Client: The target is a MADF domain-containing protein from Pancrustacea: MVSWTKEFLLEFIELFKAQEPLWFIKSKDYYNKQKRNQCYDLLLEKLKSIDPNASRDTITKKINNLRSSFRKEFKKVMASKVSGAAADQIYKPKLWYYEDLLFLKDQEEALDSTSSINDNNDMTVSTRHFFI

The starting nanobody, numbered sequentially, is: QVQLVESGGGSVQPGGSLRLSCVVSGYTISDLNNGWFRQVPGKGLEWVSGIKEEDGKPYYADSVKGRFTISQDNAKNTVYLQMNSLKPEDTAMYYCAAELPIGGGDLWITYWGKGTQVTVSS

Backbone model:
Amino acid sequence: MVSWTKEFLLEFIELFKAQEPLWFIKSKDYYNKQKRNQCYDLLLEKLKSIDPNASRDTITKKINNLRSSFRKEFKKVMASKVSGAAADQIYKPKLWYYEDLLFLKDQEEALDSTSSINDNNDMTVSTRHFFI
Amino acid sequence: QVQLVESGGGSVQPGGSLRLSCVVSGYTISDLNNGWFRQVPGKGLEWVSGIKEEDGKPYYADSVKGRFTISQDNAKNTVYLQMNSLKPEDTAMYYCAAELPIGGGDLWITYWGKGTQVTVSS
């Protein structure tokens, strides 16, 4: 039986946090294919303990879901702060593992985009890529 | 950290040729998708060509197939676009770009060069 307990999810998140090449965009290793693949292999080995049929695709889909869920809650928190709200008016995340994903905070802020192709060699973040 | 610098643009007559170069730094060129986009002022960005890191193969937009050739030189960290049989509609700012997925591929980071102008006119 394949089941994600709360305990297993938190263990998965801690292992993911240790895999800086998969999320830390300022790391040189983030741009290193071999090191990223090694990180995915560690996560896959962990997941196979509860899902023998897990694949790299299973890992990538799970990471996407975690990041997407975190990003939605993070944006609500940040929007509530910009309004000049008192501390007791700041949005409280409903995602129970929100704090376990706070290590992604700076990455999500850096990835918020005003897309620009100008003299400064900008970057953009989107759902579009070269080969769609 | 990632930087892309284009060169080789200029003015040519229809039927002419140009070779664009893009020197990259901050990554090993075969580890990311590398490619070219172009933009005519007042219009959207158009993908032109790319090399997929997964298979190392070139891909082209239909509008440039048979006329443009993309390549890369790992020793020089350089991506090339050989443009032959140029037409007035190829006039645009050409941007080198590199991309990789974030997480599992729902989002992509794209790094852009500053662009190099190509003008095709008689």
């Amino acid at each position: 039986m394949v089941s994600w307990t709360k305990e297993f999810l938190l263990e998965f998140i801690e292992l993911f946090k240790a895999q800086e090449p998969l999320w830390f965009i300022k790391s040189k290793d983030y741009y290193n294919k071999q090191k990223r693949n090694q990180c995915y292999d560690l996560l896959l080995e962990k997941l196979k303990s509860i899902d023998p049929n897990a694949s790299r695709d299973t890992i990538t889909k799970k990471i996407n879901n975690l990041r997407s869920s975190f990003r939605k809650e993070f944006k609500k928190v940040m929007a509530s702060k910009v309004s000049g709200a008192a501390a007791d008016q700041i949005y409280k995340p409903k995602l129970w593992y929100y704090e376990d994903l706070l290590f992604l905070k700076d990455q999500e802020e850096a990835l918020d985009s005003t897309s620009s192709i100008n003299d400064n060699n900008d970057m953009t973040v989107s759902t579009r890529h070269f080969f769609i | 950290q990632v930087q892309l610098v284009e060169s080789g643009g200029g003015s040519v007559q229809p039927g002419g040729s140009l070779r664009l170069s893009c020197v990259v730094s901050g990554y090993t060129i075969s580890d990311l998708n590398n490619g070219w986009f172009r933009q005519v002022p007042g219009k959207g960005l158009e993908w032109v060509s790319g090399i997929k890191e997964e298979d190392g193969k070139p891909y082209y937009a239909d509008s440039v197939k048979g006329r443009f050739t993309i390549s890369q030189d790992n020793a020089k960290n350089t991506v090339y676009l050989q443009m032959n049989s140029l037409k007035p509609e190829d006039t645009a700012m050409y941007y080198c770009a590199a991309e990789l997925p974030i997480g599992g591929g729902d989002l992509w980071i794209t790094y852009w060069g500053k662009g190099t102008q190509v003008t095709v006119s008689s």

Consultant: Every structure and binding effect here is a computational prediction rather than a measurement.

Client: What do T28S, E53A and L100I do to the nanobody?

Consultant: Computed binding goes down sharply, and no reliable pose emerges. Binder T28 has no steady contact, but E53 in CDR2 forms a salt bridge with target K33, and L100 in CDR3 rests against target Y30 and Y31. Alanine cannot keep that bridge, a plausible cost, though the swaps aren't tested separately.

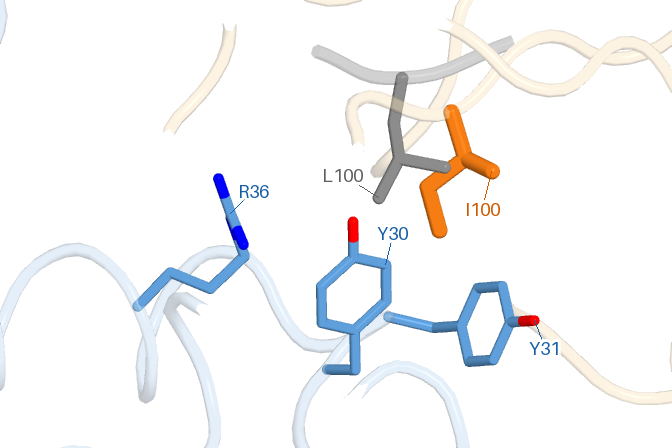
L100I beside target Y30, Y31 and R36, with the old side chain gray, the new one orange and target residues blue. Each close-up shows one of several predicted models, with close polar atoms joined by dashes; the text goes by what most predictions agree on, which may be fewer bonds.

Client: What about G50Y, K52Q and E53H in CDR2?

Consultant: They are predicted to be very damaging, leaving the placement uncertain. Binder K52 lies against target F131, which G50 only grazes. Tyrosine may crowd that spot, and histidine removes the negative charge facing target K33.

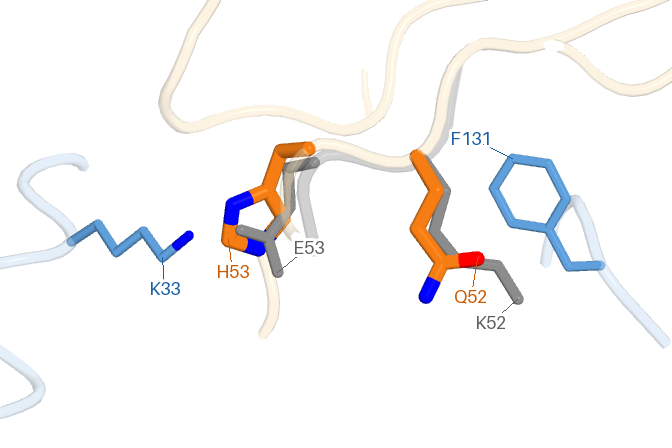
E53H and K52Q near target K33 and F131, with the mutant laid onto the earlier pose.

Client: And E99P, D106Y and L107F in CDR3?

Consultant: This mutant is predicted to weaken binding greatly and has no dependable pose. Binder E99 hydrogen-bonds to target H129 and the F130 backbone, which proline's side chain cannot do. The other swaps put bulky rings where D106 meets target N64 and L107 meets target R71 and V125 to T127. Any of them could be responsible.

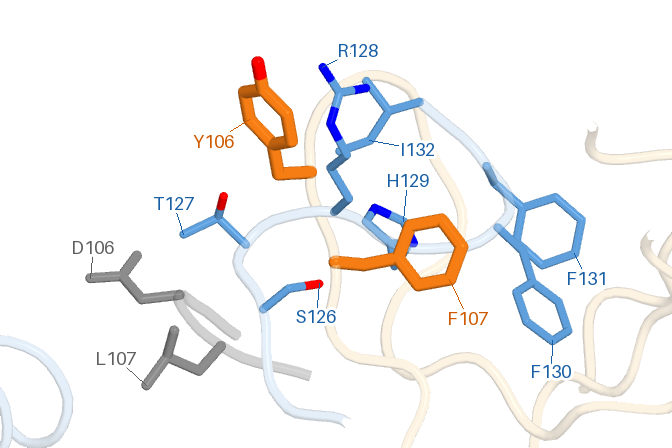
D106Y and L107F near target S126 to I132, with the mutant laid onto the earlier pose.

Client: How do I102L, L107R and Y111F fare?

Consultant: Computed binding goes up, making this the current lead. Binder R107 forms a salt bridge with target E108, which may outweigh repulsion from target R67 and R71 nearby. Binder F111 loses the hydrogen bond to target Y31 but still packs against it and M123. Binder L102 keeps target L111 and lets go of V125. The credit belongs to the set.

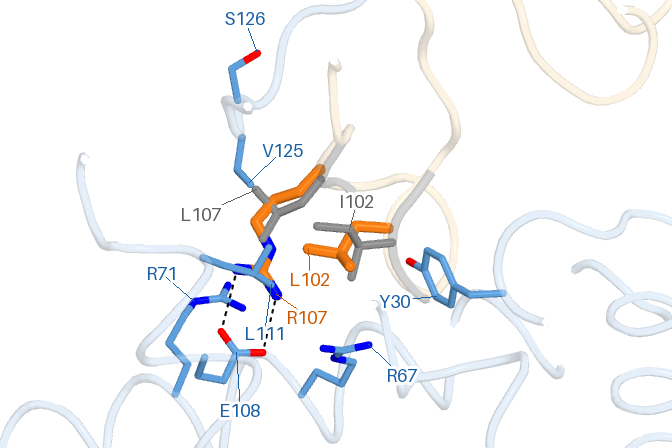
L107R and I102L among target R67, R71, E108, L111 and V125.

Client: What does D106N do to the current lead?

Consultant: It is predicted to be strongly deleterious. Binder N106 gains a hydrogen bond to target N64, while binder E53 stops packing on target K33. Those contacts don't explain so large a drop; perhaps the negative charge matters in this arginine-rich region.

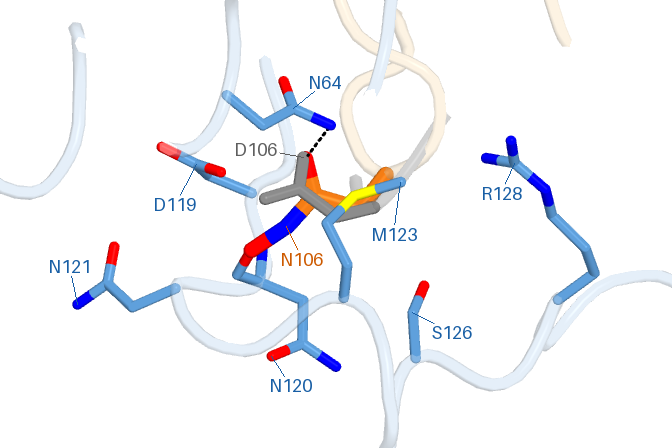
D106N with target N64, M123, S126 and R128.

Client: And R107H?

Consultant: Computed binding falls steeply. Histidine touches target L111, S126 and T127, and binder W108 picks up target R128, but the salt bridge to target E108 is gone. I infer that arginine's reach and charge are worth more than the added packing.

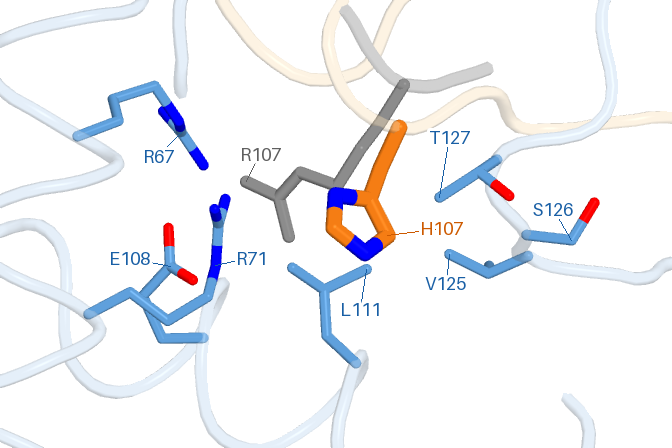
R107H among target R67, R71, E108, L111 and S126.

Client: What happens with D31I, R107L and I109R?

Consultant: Together they are predicted to be highly damaging, with no trustworthy pose. Binder D31 in CDR1 hydrogen-bonds to the backbone of target K33, and isoleucine's side chain cannot. Leucine gives up the bridge to target E108, and I109R brings a charge into a hydrophobic patch of target Y30, L111 and M123.

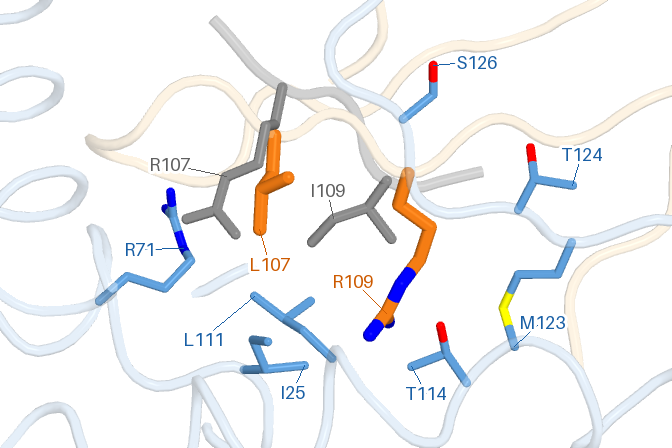
R107L and I109R near target I25, R71, L111 and M123.

Client: How about K52D, P101G and G105A?

Consultant: Computed binding drops a long way, and the pose is unresolved. Binder K52 offers target F131 a long side chain that aspartate lacks. Binder P101 only brushes target Y30 and R36, as G105 does N64, so those swaps may act through loop shape, proline being rigid and glycine flexible.

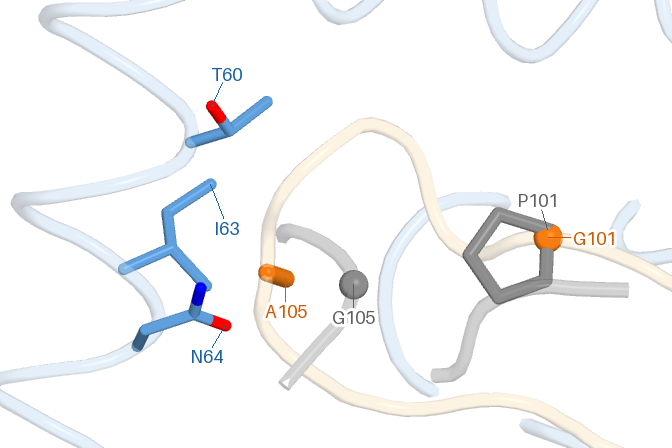
G105A and P101G near target T60, I63 and N64, with the mutant laid onto the earlier pose.

Client: And L102E, R107H and T110Y?

Consultant: They are predicted to weaken binding severely, without a credible pose. R107H is already costly alone, so the others are hard to judge. Glutamate puts a charge where binder L102 meets hydrophobic target L111, and tyrosine adds bulk where binder T110 pairs backbones with target T124.

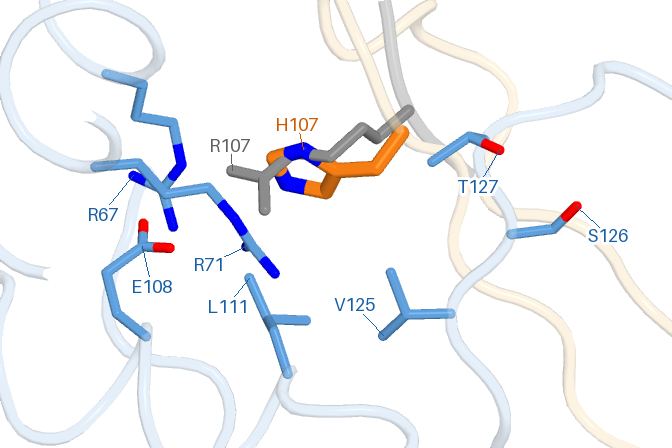
R107H near target R67, R71, E108 and V125.

Client: What about L102I, restoring the starting residue?

Consultant: It is predicted to be beneficial and becomes the current lead. Both residues pack on target L111, but binder P101 now makes a backbone hydrogen bond to target Y30, while binder I109 loses touch with that tyrosine. Isoleucine's branching near the backbone may shape the loop better. The earlier gain therefore probably comes from L107R, Y111F or both.

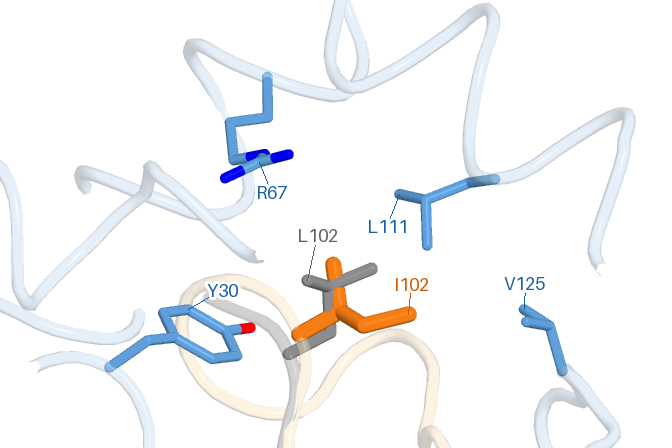
L102I with target Y30, R67, L111 and V125.

Client: How do D31W, A98L and I109F do?

Consultant: This mutant is predicted to be very deleterious and finds no convincing placement. All three add bulk. Tryptophan cannot accept binder D31's hydrogen bond from target K33, A98 sits at the edge of target F130, and I109 fits against target L111 and M123. Crowding is possible, but no single cause is isolated.

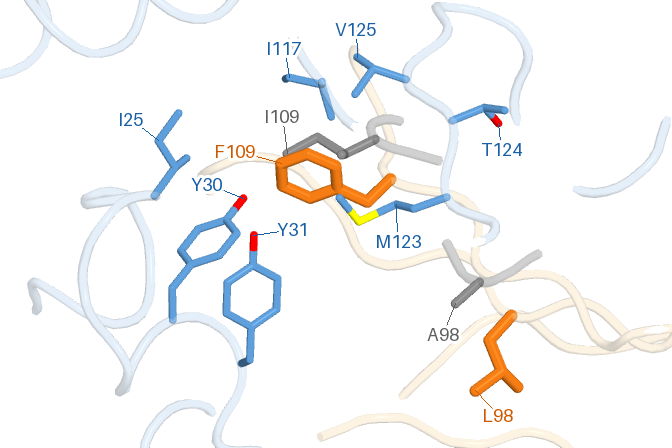
I109F and A98L near target I25, Y30, Y31 and M123.

Client: And L32F, L100I and T110V?

Consultant: These are predicted to strengthen binding, and all three enter the current lead. Binder L32 in CDR1 scarcely reaches target Y31, whereas the larger F32 packs on both Y31 and R36, a possible source of the gain. Binder I100 keeps target Y30 and Y31, and V110 keeps the T124 backbone pairing and F130 contact.

Elsewhere, binder W108 gains target T127 and I109 regains target Y30, while binder N33 leaves target F130 and D106 loses a salt bridge with target R71. L100I also appears in the first mutant, so its company evidently matters.

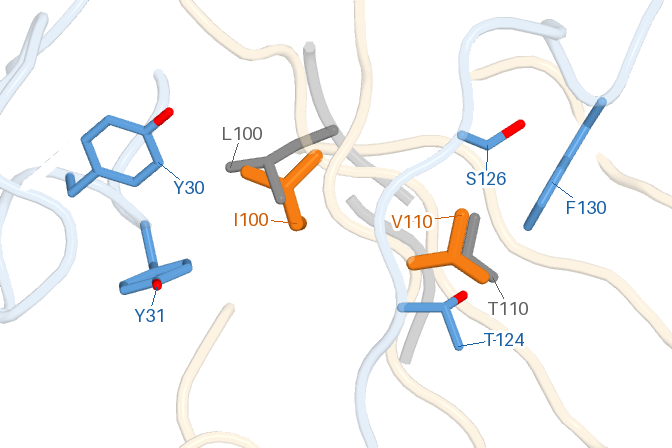
T110V and L100I with target Y30, Y31, T124 and F130.

Client: What does G104S do?

Consultant: Computed binding goes down markedly. The backbone hydrogen bond to target N64 survives, but binder F32, E53 and I100 lose their packing on target R36, K33 and Y30, respectively. Even a small side chain here seems to disturb the wider fit.

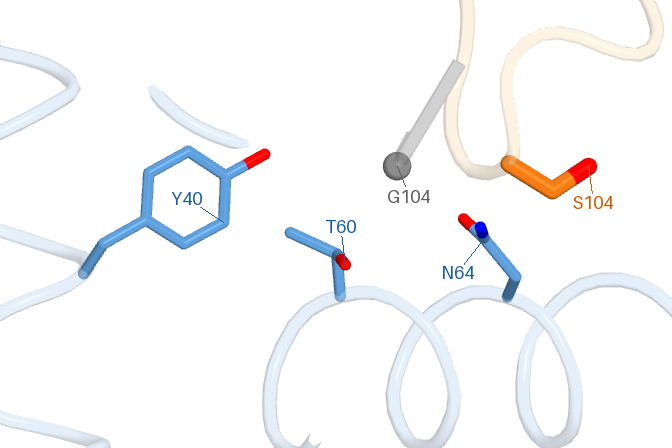
G104S near target Y40, T60 and N64.

Client: What about D31E, R107Y and V110T?

Consultant: They are predicted to be heavily damaging, and the pose becomes unreliable. Tyrosine cannot form a salt bridge with target E108, and the longer glutamate may misplace the hydrogen bond to target K33. Threonine at binder position 110 serves in earlier leads, making it a less likely culprit.

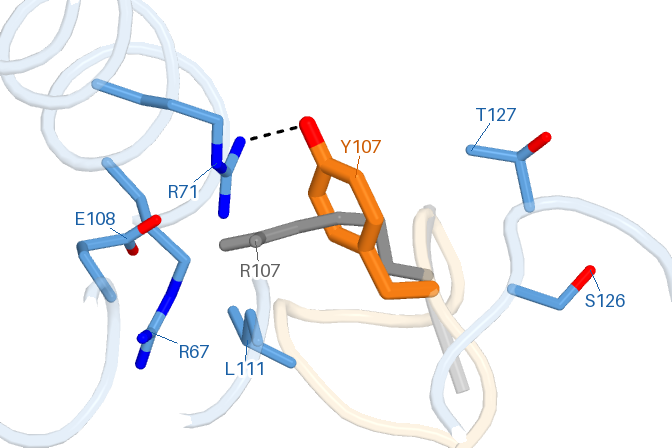
R107Y among target R67, R71, E108 and L111.

Client: And I51V, R107D and F111T?

Consultant: Computed binding falls substantially, with a shifted pose. Binder D107 forms a salt bridge with target R67 instead of E108, small T111 holds neither target Y31 nor M123, and V51 stays marginal to target F131. New contacts appear, including binder G104 with the target L22 backbone, but binder D31, F32 and E53 lose contacts at target K33 and R36. Matching the arginines' charge doesn't rescue this combination.

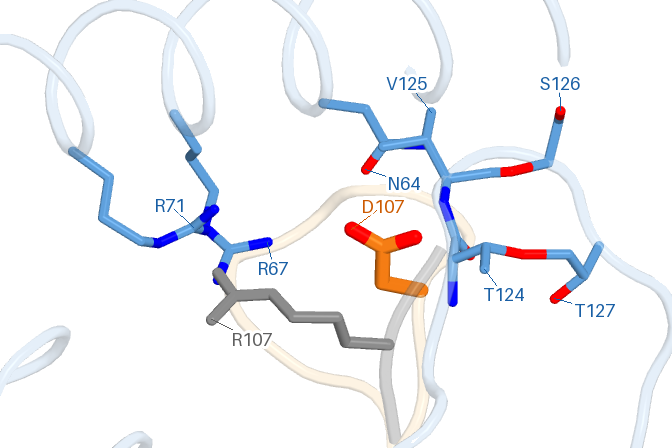
R107D with target N64, R67, R71 and V125.

Client: How do D31T, G105K and V110L fare?

Consultant: They are predicted to weaken binding considerably. Binder K105 and L110 keep their backbone bonds to target N64 and T124, and framework F37 and W47 gain target F131 and I132. However, binder K52 leaves target F131, T31 loses the hydrogen bond to target K33, and E53 loses its salt bridge there. A binder S30 backbone bond to that lysine apparently doesn't compensate.

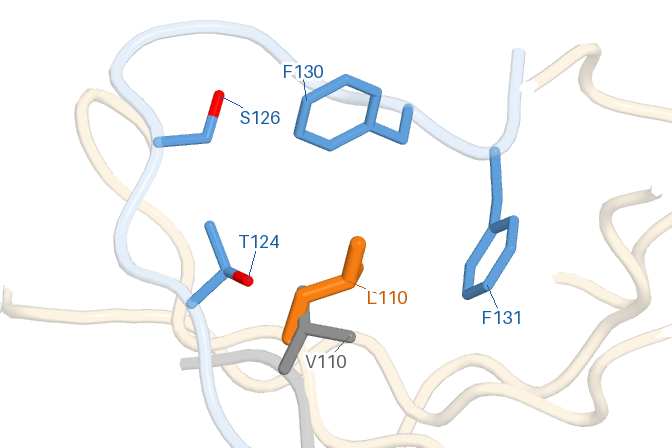
V110L beside target T124, S126, F130 and F131.

Client: Which design comes out best overall?

Consultant: The one carrying L32F, L100I, L107R, T110V and Y111F, with a confidently modelled interface and far stronger predicted binding than the start: QVQLVESGGGSVQPGGSLRLSCVVSGYTISDFNNGWFRQVPGKGLEWVSGIKEEDGKPYYADSVKGRFTISQDNAKNTVYLQMNSLKPEDTAMYYCAAEIPIGGGDRWIVFWGKGTQVTVSS

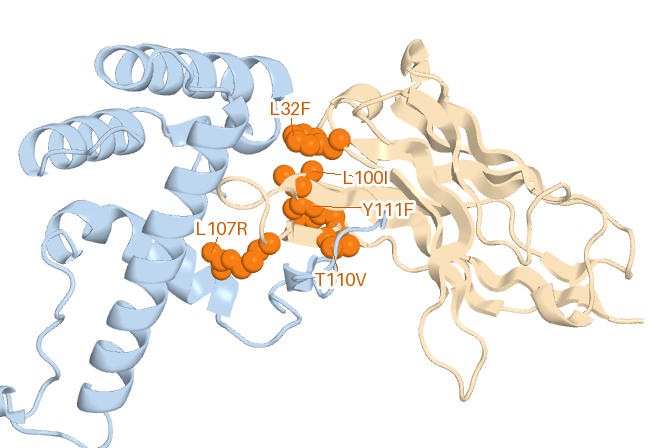
The whole final complex, target pale blue and binder pale orange, with side chains that differ from the start as orange spheres.

Client: So what does this target want from a binder?

Consultant: The predictions favor a CDR3 edge whose backbone, at W108, V110 and framework W112, pairs with target S126, T124 and D122. Around it they favor hydrophobic side chains: binder F32, I100 and F111 on target Y31, and I102 and I109 on target L111. Target F130 and F131 rest on binder F37, W47, K52 and Y59.

The favored polar anchors are binder R107 for target E108, D31 and E53 for target K33, E99 for target H129, and D106 beside target N64. Glycines at binder positions 103 to 105 present their backbone to target Y40 and N64.

The clearest things to avoid are the single swaps G104S, D106N and R107H. Mutants that put charge in the hydrophobic patch, shrink binder F111 or disturb the partners of target K33 also fare poorly in the predictions, though that evidence comes from combined swaps.